# Tuning a nanobody against a bacterial phosphoadenosine phosphosulphate reductase domain protein

The surface this nanobody covers is mostly helical, with hydrophobic and aromatic side chains lying among arginines and acidic residues. It belongs to a bacterial protein containing a phosphoadenosine phosphosulphate reductase domain. All structures and binding outcomes here are predictions, with no measured affinities behind them.

Target sequence: MSIIDEALNDLSKARSISAKALVAYSGGKDSLVVTDLAVRSFESVEGFFMYLVPGLECVERQLEEGRKWFGIKIRLYPHWIAAKYVREGVYCNDWHGNNDLPEWKLNDIYALAMQEAKIPFILTGAKRADSGWRRRFMTTNYKEAVRNPIAGWHKYDVLAYLRARHIPEPPSSGKSATGIDLSTPSLLWLHDTYPDDFKRLCEYFPFAEAVVWRRKFYGI

Starting nanobody: QVQLVESGGGLVQPGGSLRLSCAASGFTIRQYDMGWYRQAPGKQRELVARFINKARTDYADSVKGRFTISGDNAKNTVYLQMNSLKPEDTAVYYCNADDAFGPLRGEEDSYWGQGTQVTVSS

Backbone model:
């Protein structure tokens, strides 16, 4: 049985629970594969995307391309890591004495997304081959609501899929609008490519501008 | 026992409409790239419309705006609604199914129906 047939078989089992699918749509290559498989396996598919900063135009544009390409709705939720960054003062003031900031976790977002979509599970693009030590022991075992139909795939299987299905491969170098994080390369890319979006990011993380300032004064 | 059966062809006046149907058996159309092709006498078979899903449809320039391809997964059937028909649309219309995942299995199976004649004349 091919890895394609294994993935389709897993999705057929999920379809017996719900004719609708909900995909964790990150915009990366793995999520595109799972989205395409889901569109070919379910009566309807919805996605959700977790944003670091709301309202970035480059992100909205890339998500709209995905909505059109797959014919799906993609709902937006805050990324769980954003609350951690604020609590720890990453490029922002930590708010002294505000230990009441909510601890926002991945499973909280999953629960909200499932509730709003009325779909009792989430499909993710997680693969064992992605993983550091801990993730190498991930199986296709489904926690109550998380299903990983391509868990056994390697990067070359994902790329071969995208090529065979004529799905444009997303940028892999950390220069993807949907992959924006607070790393120096990502921030500089955003500043150089979408300066208005960088300005908006700095409304949430004011000290992120320091990476631009350091490049200007130290020359890289 | 894969089978594609076209129906709905016929004789129609210019400006008229026809709806072609392609009923599939032996496979699920959701996992196939379905299409309509046509072949006029003395010409090569050409793509008319391709249906991947509700969001991914392609049309030949000559039919864009006049023809609409759609699918009904529950009936395992693909349709071609043809409006504002012209004499140039006269051809045998063929339903086609390409396995969306066949190349990934090392298989490139393409299935064709028998064809249905569409004739547009006064």
């Amino acid at each position: 049985m091919s890895i394609i047939d294994e993935a389709l078989n897993d999705l057929s089992k999920a379809r017996s629970i719900s004719a609708k699918a909900l995909v964790a749509y990150s915009g990366g290559k793995d999520s595109l594969v799972v989205t395409d498989l889901a569109v070919r396996s379910f009566e309807s598919v919805e996605g959700f995307f977790m944003y670091l900063v709301p309202g970035l135009e480059c992100v909205e544009r890339q998500l709209e391309e995905g909505r059109k390409w797959f014919g799906i709705k993609i709902r937006l939720y805050p990324h769980w890591i954003a609350a951690k960054y604020v609590r720890e003062g990453v490029y922002c003031n930590d708010w002294h004495g505000n230990n009441d900031l909510p601890e926002w976790k991945l499973n909280d977002i999953y629960a909200l997304a499932m509730q709003e979509a009325k779909i009792p599970f989430i499909l993710t693009g997680a693969k064992r081959a992605d993983s550091g030590w801990r993730r190498r022991f991930m199986t296709t075992n489904y926690k109550e609501a998380v299903r990983n139909p391509i868990a056994g795939w390697h990067k070359y299987d994902v790329l071969a899929y995208l090529r065979a299905r004529h799905i444009p491969e997303p940028p892999s170098s950390g220069k993807s609008a949907t992959g924006i994080d607070l790393s120096t390369p990502s921030l500089l890319w955003l500043h150089d490519t979408y300066p208005d979006d960088f300005k908006r990011l700095c409304e949430y993380f004011p000290f992120a501008e320091a990476v631009v300032w350091r490049r200007k004064f130290y020359g890289i | 026992q894969v089978q594609l059966v076209e129906s709905g062809g016929g004789l129609v006046q210019p400006g008229g409409s026809l709806r072609l149907s392609c009923a599939a058996s032996g496979f699920t159309i959701r996992q196939y790239d379905m299409g309509w092709y046509r072949q006029a006498p003395g010409k090569q078979r050409e793509l008319v419309a391709r249906f991947i899903n509700k969001a991914r449809t392609d049309y030949a320039d000559s039919v864009k705006g006049r023809f609409t391809i759609s699918g009904d997964n529950a009936k395992n059937t693909v349709y071609l609604q043809m409006n504002s028909l012209k004499p140039e649309d006269t051809a045998v219309y063929y339903c086609n199914a390409d396995d969306a995942f066949g190349p990934l299995r090392g298989e490139e199976d393409s299935y064709w129906g028998q064809g249905t004649q569409v004739t547009v004349s006064s």

Numbering runs sequentially along each chain, not by an antibody scheme. Each mutant is built on the running best and compared with it.

## Glutamate in place of Asp33

The nanobody's Asp33, in CDR1, forms salt bridges with target Arg40 and Arg165. With glutamate here, computed binding goes down sharply, and no reliable binding mode emerges. The charge is the same, so the likely problem is reach: an extra methylene may carry the carboxylate past the spot where it can serve both arginines.

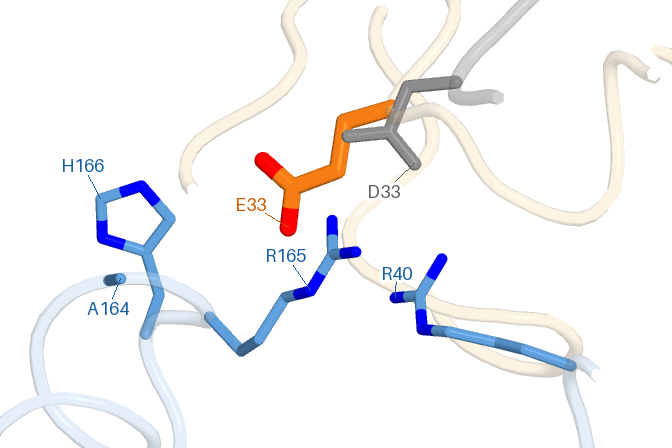
Glutamate in place of Asp33 near target Arg40, Ala164, Arg165 and His166, with the old side chain gray, the new one orange and target residues blue. In every panel, a dashed line is a polar contact in that particular model; the description keeps to bonds found in a majority of the models.

## Glutamate in place of Gly102 and glycine in place of Glu107

Neither of these CDR3 residues keeps a steady contact with the target. The pair is computed to be strongly unfavorable, leaving the complex without a dependable model. Lost contacts cannot explain this. Moving a glycine may alter the loop's shape, though either replacement could be responsible.

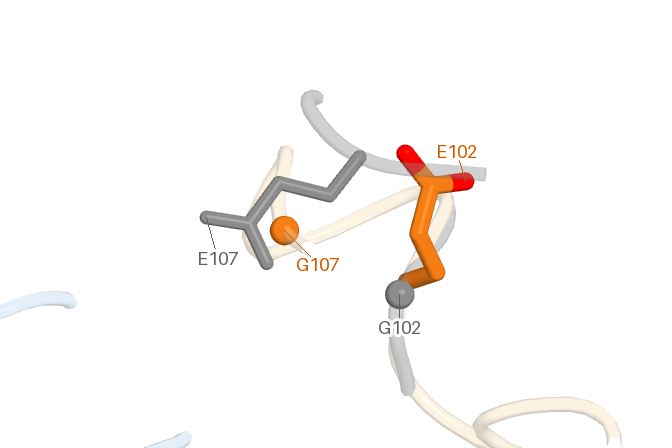
Glutamate in place of Gly102 and glycine in place of Glu107, with no target residue close enough to draw.

## Serine in place of Ala100

Ala100 of CDR3 just grazes target Arg40 and Arg165. Serine sends computed binding far down, and the nanobody's placement becomes uncertain. Perhaps this spot has no room for a hydroxyl, or no suitable hydrogen-bond partner for one.

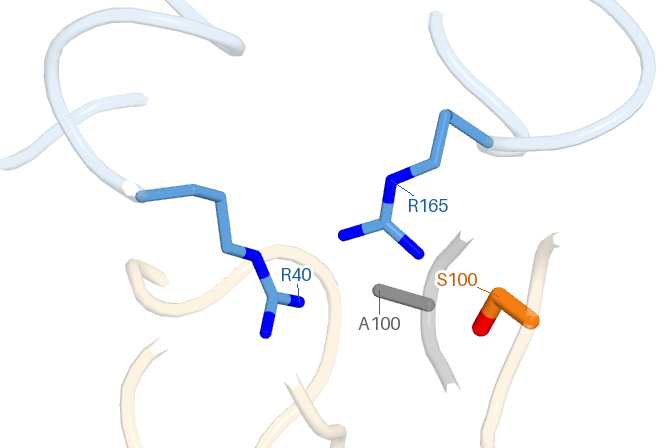
Serine in place of Ala100, laid onto the earlier design's pose beside target Arg40 and Arg165.

## Isoleucine in place of Leu104

Leu104 in CDR3 rests against target Ile4, Tyr161 and Ala164. The replacement is computed to be unfavorable, and the mutant has no trustworthy docked arrangement. Isoleucine is just as hydrophobic but branches closer to the backbone, which probably suits this patch less well.

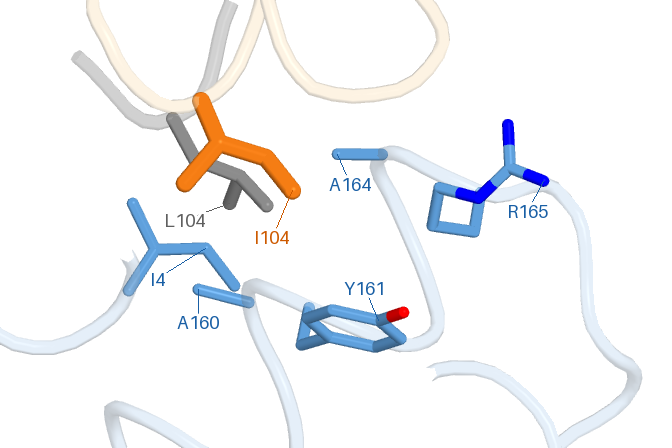
Isoleucine in place of Leu104, with target Ile4, Ala160, Tyr161, Ala164 and Arg165.

## Phenylalanine in place of Arg56

In CDR2, Arg56 lies against target Trp69. Computed binding drops steeply with phenylalanine, and no convincing complex is found. Arginine can lay a flexible chain and a positive charge over a tryptophan ring, and a rigid, neutral ring may be unable to imitate that.

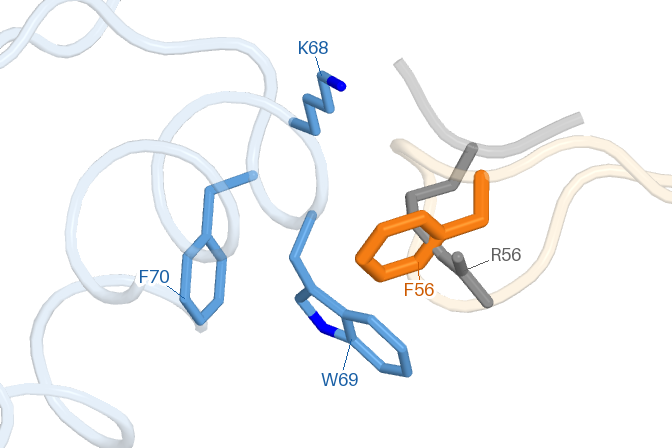
Phenylalanine in place of Arg56, laid onto the earlier design's pose near target Lys68, Trp69 and Phe70.

## Aspartate in place of Gln31

Gln31 of CDR1 only brushes target Leu8, Arg40 and Ser41. Aspartate is computed to be highly unfavorable, with no clear placement on the target. Despite the nearby arginine, a short charged side chain may be costly to strip of water beside Leu8.

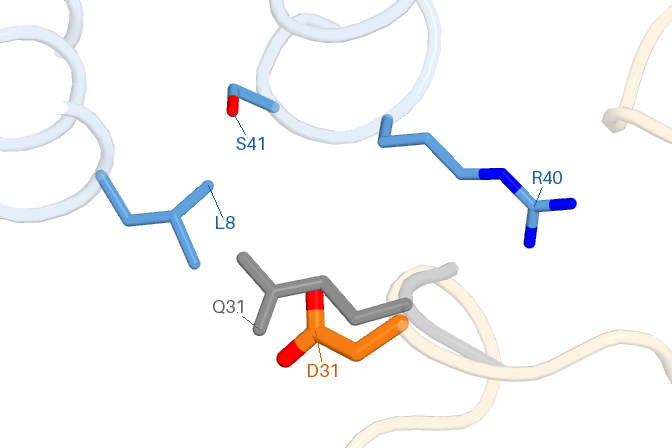
Aspartate in place of Gln31, laid onto the earlier design's pose with target Leu8, Arg40 and Ser41.

## Phenylalanine in place of Gln31

The same glutamine, in light contact with target Leu8, Arg40 and Ser41, now becomes aromatic. Computed binding goes up, making this mutant the running best.

Phe31 packs against target Arg40, and the backbone of the nanobody's Ala100 gains a hydrogen bond to target Arg165. An arginine offers a hydrocarbon stretch as well as a charge, and a large nonpolar neighbor plausibly covers it better than glutamine does.

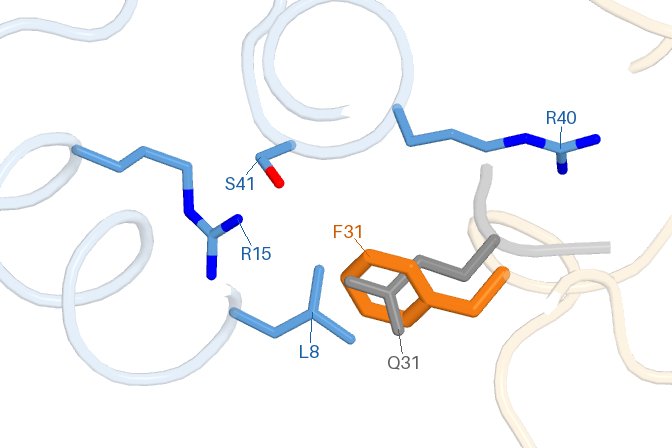
Phenylalanine in place of Gln31, with target Leu8, Arg15, Arg40 and Ser41.

## Proline in place of Glu107

Glu107 in CDR3 has no lasting contact with the target. On the Phe31 design, proline is computed to be unfavorable. It makes no steady contact either, although the nanobody's Leu104 now also touches target Ala160. The contacts do not account for the decline, which may reflect a changed loop backbone.

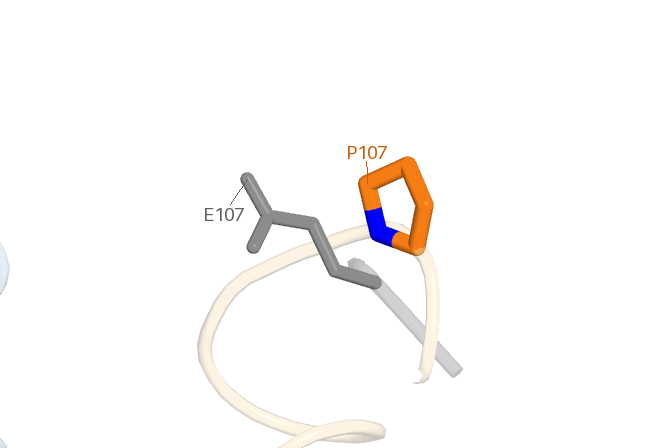
Proline in place of Glu107, with no target residue within drawing range.

## Lysine in place of Arg56 and aspartate in place of Ser110

Arg56 leans on target Trp69, while Ser110 in CDR3 has no steady partner on the target. Together these replacements bring computed binding down. Lys56 still meets Trp69, and Asp110 stays unengaged. Lysine lacks arginine's flat guanidinium group and may cover the ring less well, but the added acid could also be the cause.

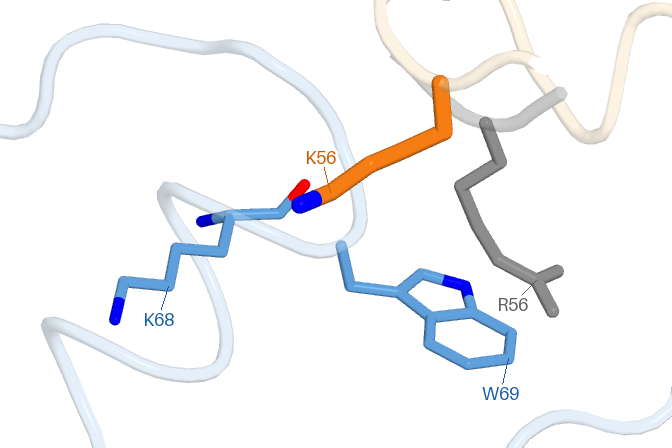
Lysine in place of Arg56, with target Lys68 and Trp69.

## Serine in place of Ala100, alongside Phe31

In the running best, Ala100 hydrogen-bonds to target Arg165 through its backbone. Serine in this setting is computed to be very unfavorable, again without a reliable complex. It has the same backbone atoms to offer, so the side chain is presumably what disturbs the fit.

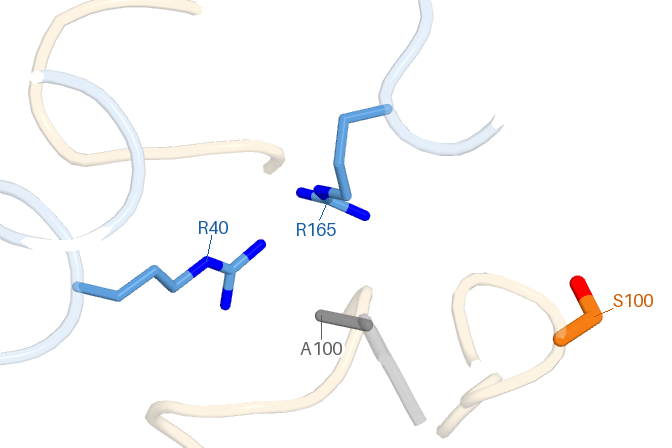
Serine in place of Ala100, laid onto the Phe31 design's pose with target Arg40 and Arg165.

## Arginine in place of Ala55 and valine in place of Arg105

Ala55 in CDR2 skims target Lys68, Trp69, Phe70 and Gly71, and Arg105 in CDR3 forms a salt bridge with target Asp5. Computed binding goes down by a wide margin, and the binding mode is unresolved. Valine cannot make that salt bridge, while arginine at 55 may be crowded or repelled by Lys68. This mutant cannot separate the effects.

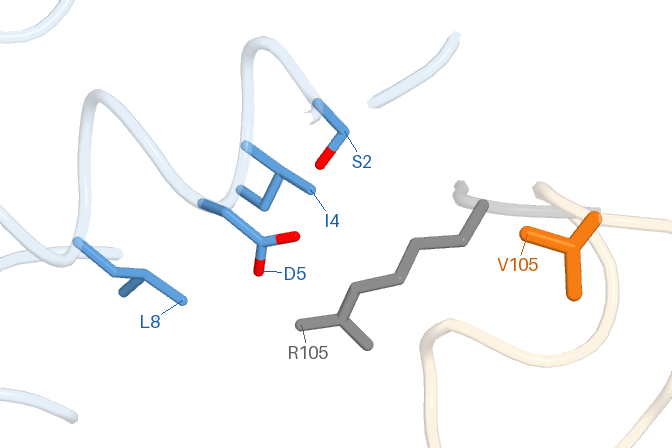
Valine in place of Arg105, laid onto the earlier design's pose with target Ser2, Ile4, Asp5 and Leu8.

## Methionine in place of Phe31

The nanobody's Phe31 sits against target Arg40. Methionine leaves computed binding essentially unchanged, so the running best keeps phenylalanine. Met31 covers the same arginine, suggesting that nonpolar bulk matters more here than an aromatic ring.

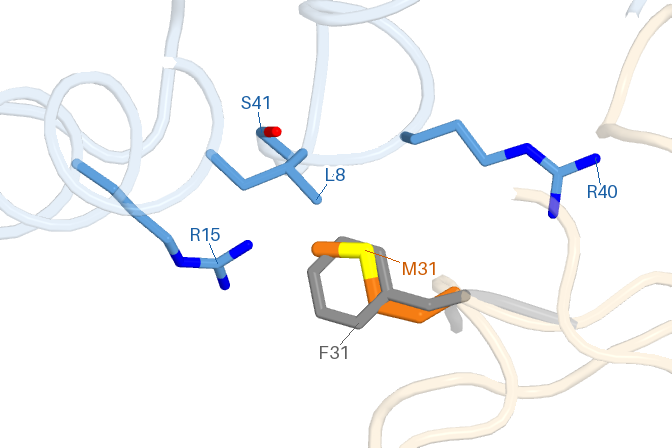
Methionine in place of Phe31, with target Leu8, Arg15, Arg40 and Ser41.

## Serine in place of Glu108 and asparagine in place of Asp109

These adjacent CDR3 acids make no steady contact with the target. Replacing both is computed to be favorable, and the pair joins Phe31 in the running best.

Neither new residue engages the target, so contacts offer no explanation. Less repulsion within an acidic stretch of the loop is one possibility, and neither replacement can be credited alone.

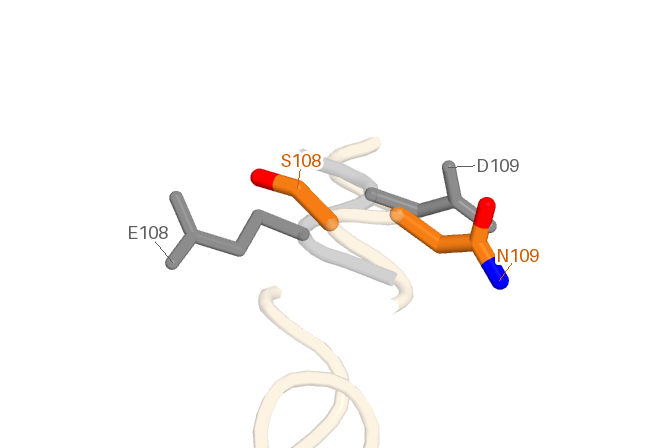
Serine in place of Glu108 and asparagine in place of Asp109, with no target residue near enough to show.

## Leucine in place of Asn53 and glutamate in place of Ala100

Asn53 in CDR2 contacts target Val39, and Ala100 has its backbone hydrogen bond to target Arg165. The combination is computed to be heavily unfavorable and yields no credible docked model. Given the serine results, crowding at 100 is a reasonable suspect, even with arginines nearby to attract glutamate. Leucine's own effect remains unknown.

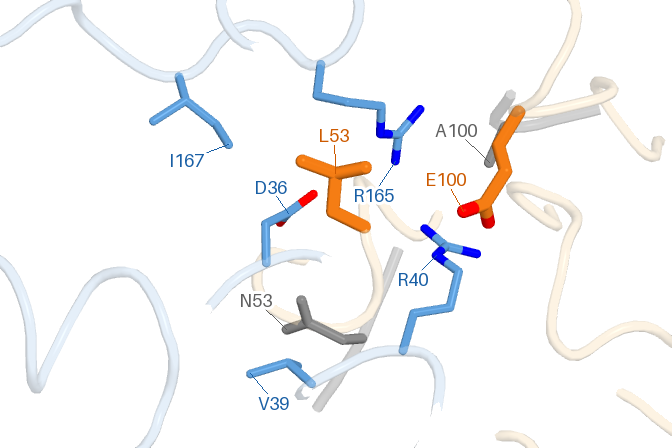
Leucine in place of Asn53 and glutamate in place of Ala100, laid onto the earlier design's pose with target Asp36, Val39, Arg40, Arg165 and Ile167.

## Threonine in place of Asn53

Here the only residue replaced is Asn53, the nanobody's contact with target Val39. Computed binding goes up substantially, and this mutant becomes the running best.

Thr53 touches the same valine, so the gain involves no new partner. Its methyl group probably suits valine better than an amide does, while the side chain stays compact.

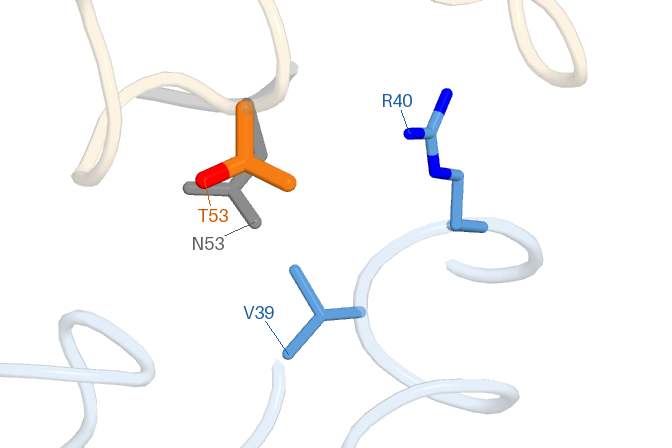
Threonine in place of Asn53, with target Val39 and Arg40.

## The resulting design

The best design overall carries Phe31, Thr53, Ser108 and Asn109. Its computed binding is far above that of the starting nanobody, and its interface is predicted with confidence.

Final nanobody: QVQLVESGGGLVQPGGSLRLSCAASGFTIRFYDMGWYRQAPGKQRELVARFITKARTDYADSVKGRFTISGDNAKNTVYLQMNSLKPEDTAVYYCNADDAFGPLRGESNSYWGQGTQVTVSS

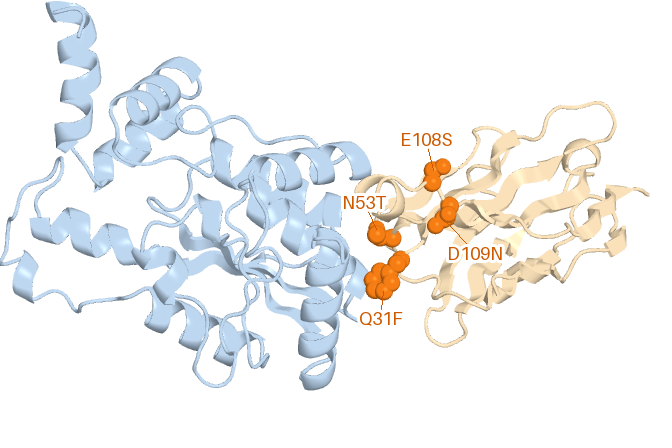
The whole final complex, with the target pale blue, the nanobody pale orange and side chains that differ from the start as orange spheres.

## What this target wants from a binder

The predictions favor a binder organized around target Arg40 and Arg165. The nanobody's Asp33 pairs with both, backbone hydrogen bonds run from Arg30, Tyr32 and Ile52 to Arg40, and another joins Ala100 to Arg165. Position 33 favors the short acid, 100 favors alanine, and 31 favors a large nonpolar residue such as phenylalanine or methionine.

In CDR3, Phe101, which is never varied, packs among those arginines and target Ile4, Leu8, Leu37 and Tyr161. Leucine at 104 covers target Ile4, Ala160, Tyr161 and Ala164. In CDR2, the models favor threonine at 53 against target Val39 and arginine at 56 against Trp69, with Ala55 beside Phe70. Salt bridges from the binder's Arg30 to target Glu43 and Arg105 to target Asp5 complete the interface, though neither is tested alone.

The predictions argue against aspartate at 31, phenylalanine at 56 and proline at 107. They also disfavor seemingly conservative replacements: glutamate at 33, serine at 100 and isoleucine at 104. Away from the contacts, they favor the neutral pair Ser108 and Asn109, so loop residues that never settle on the target still deserve attention.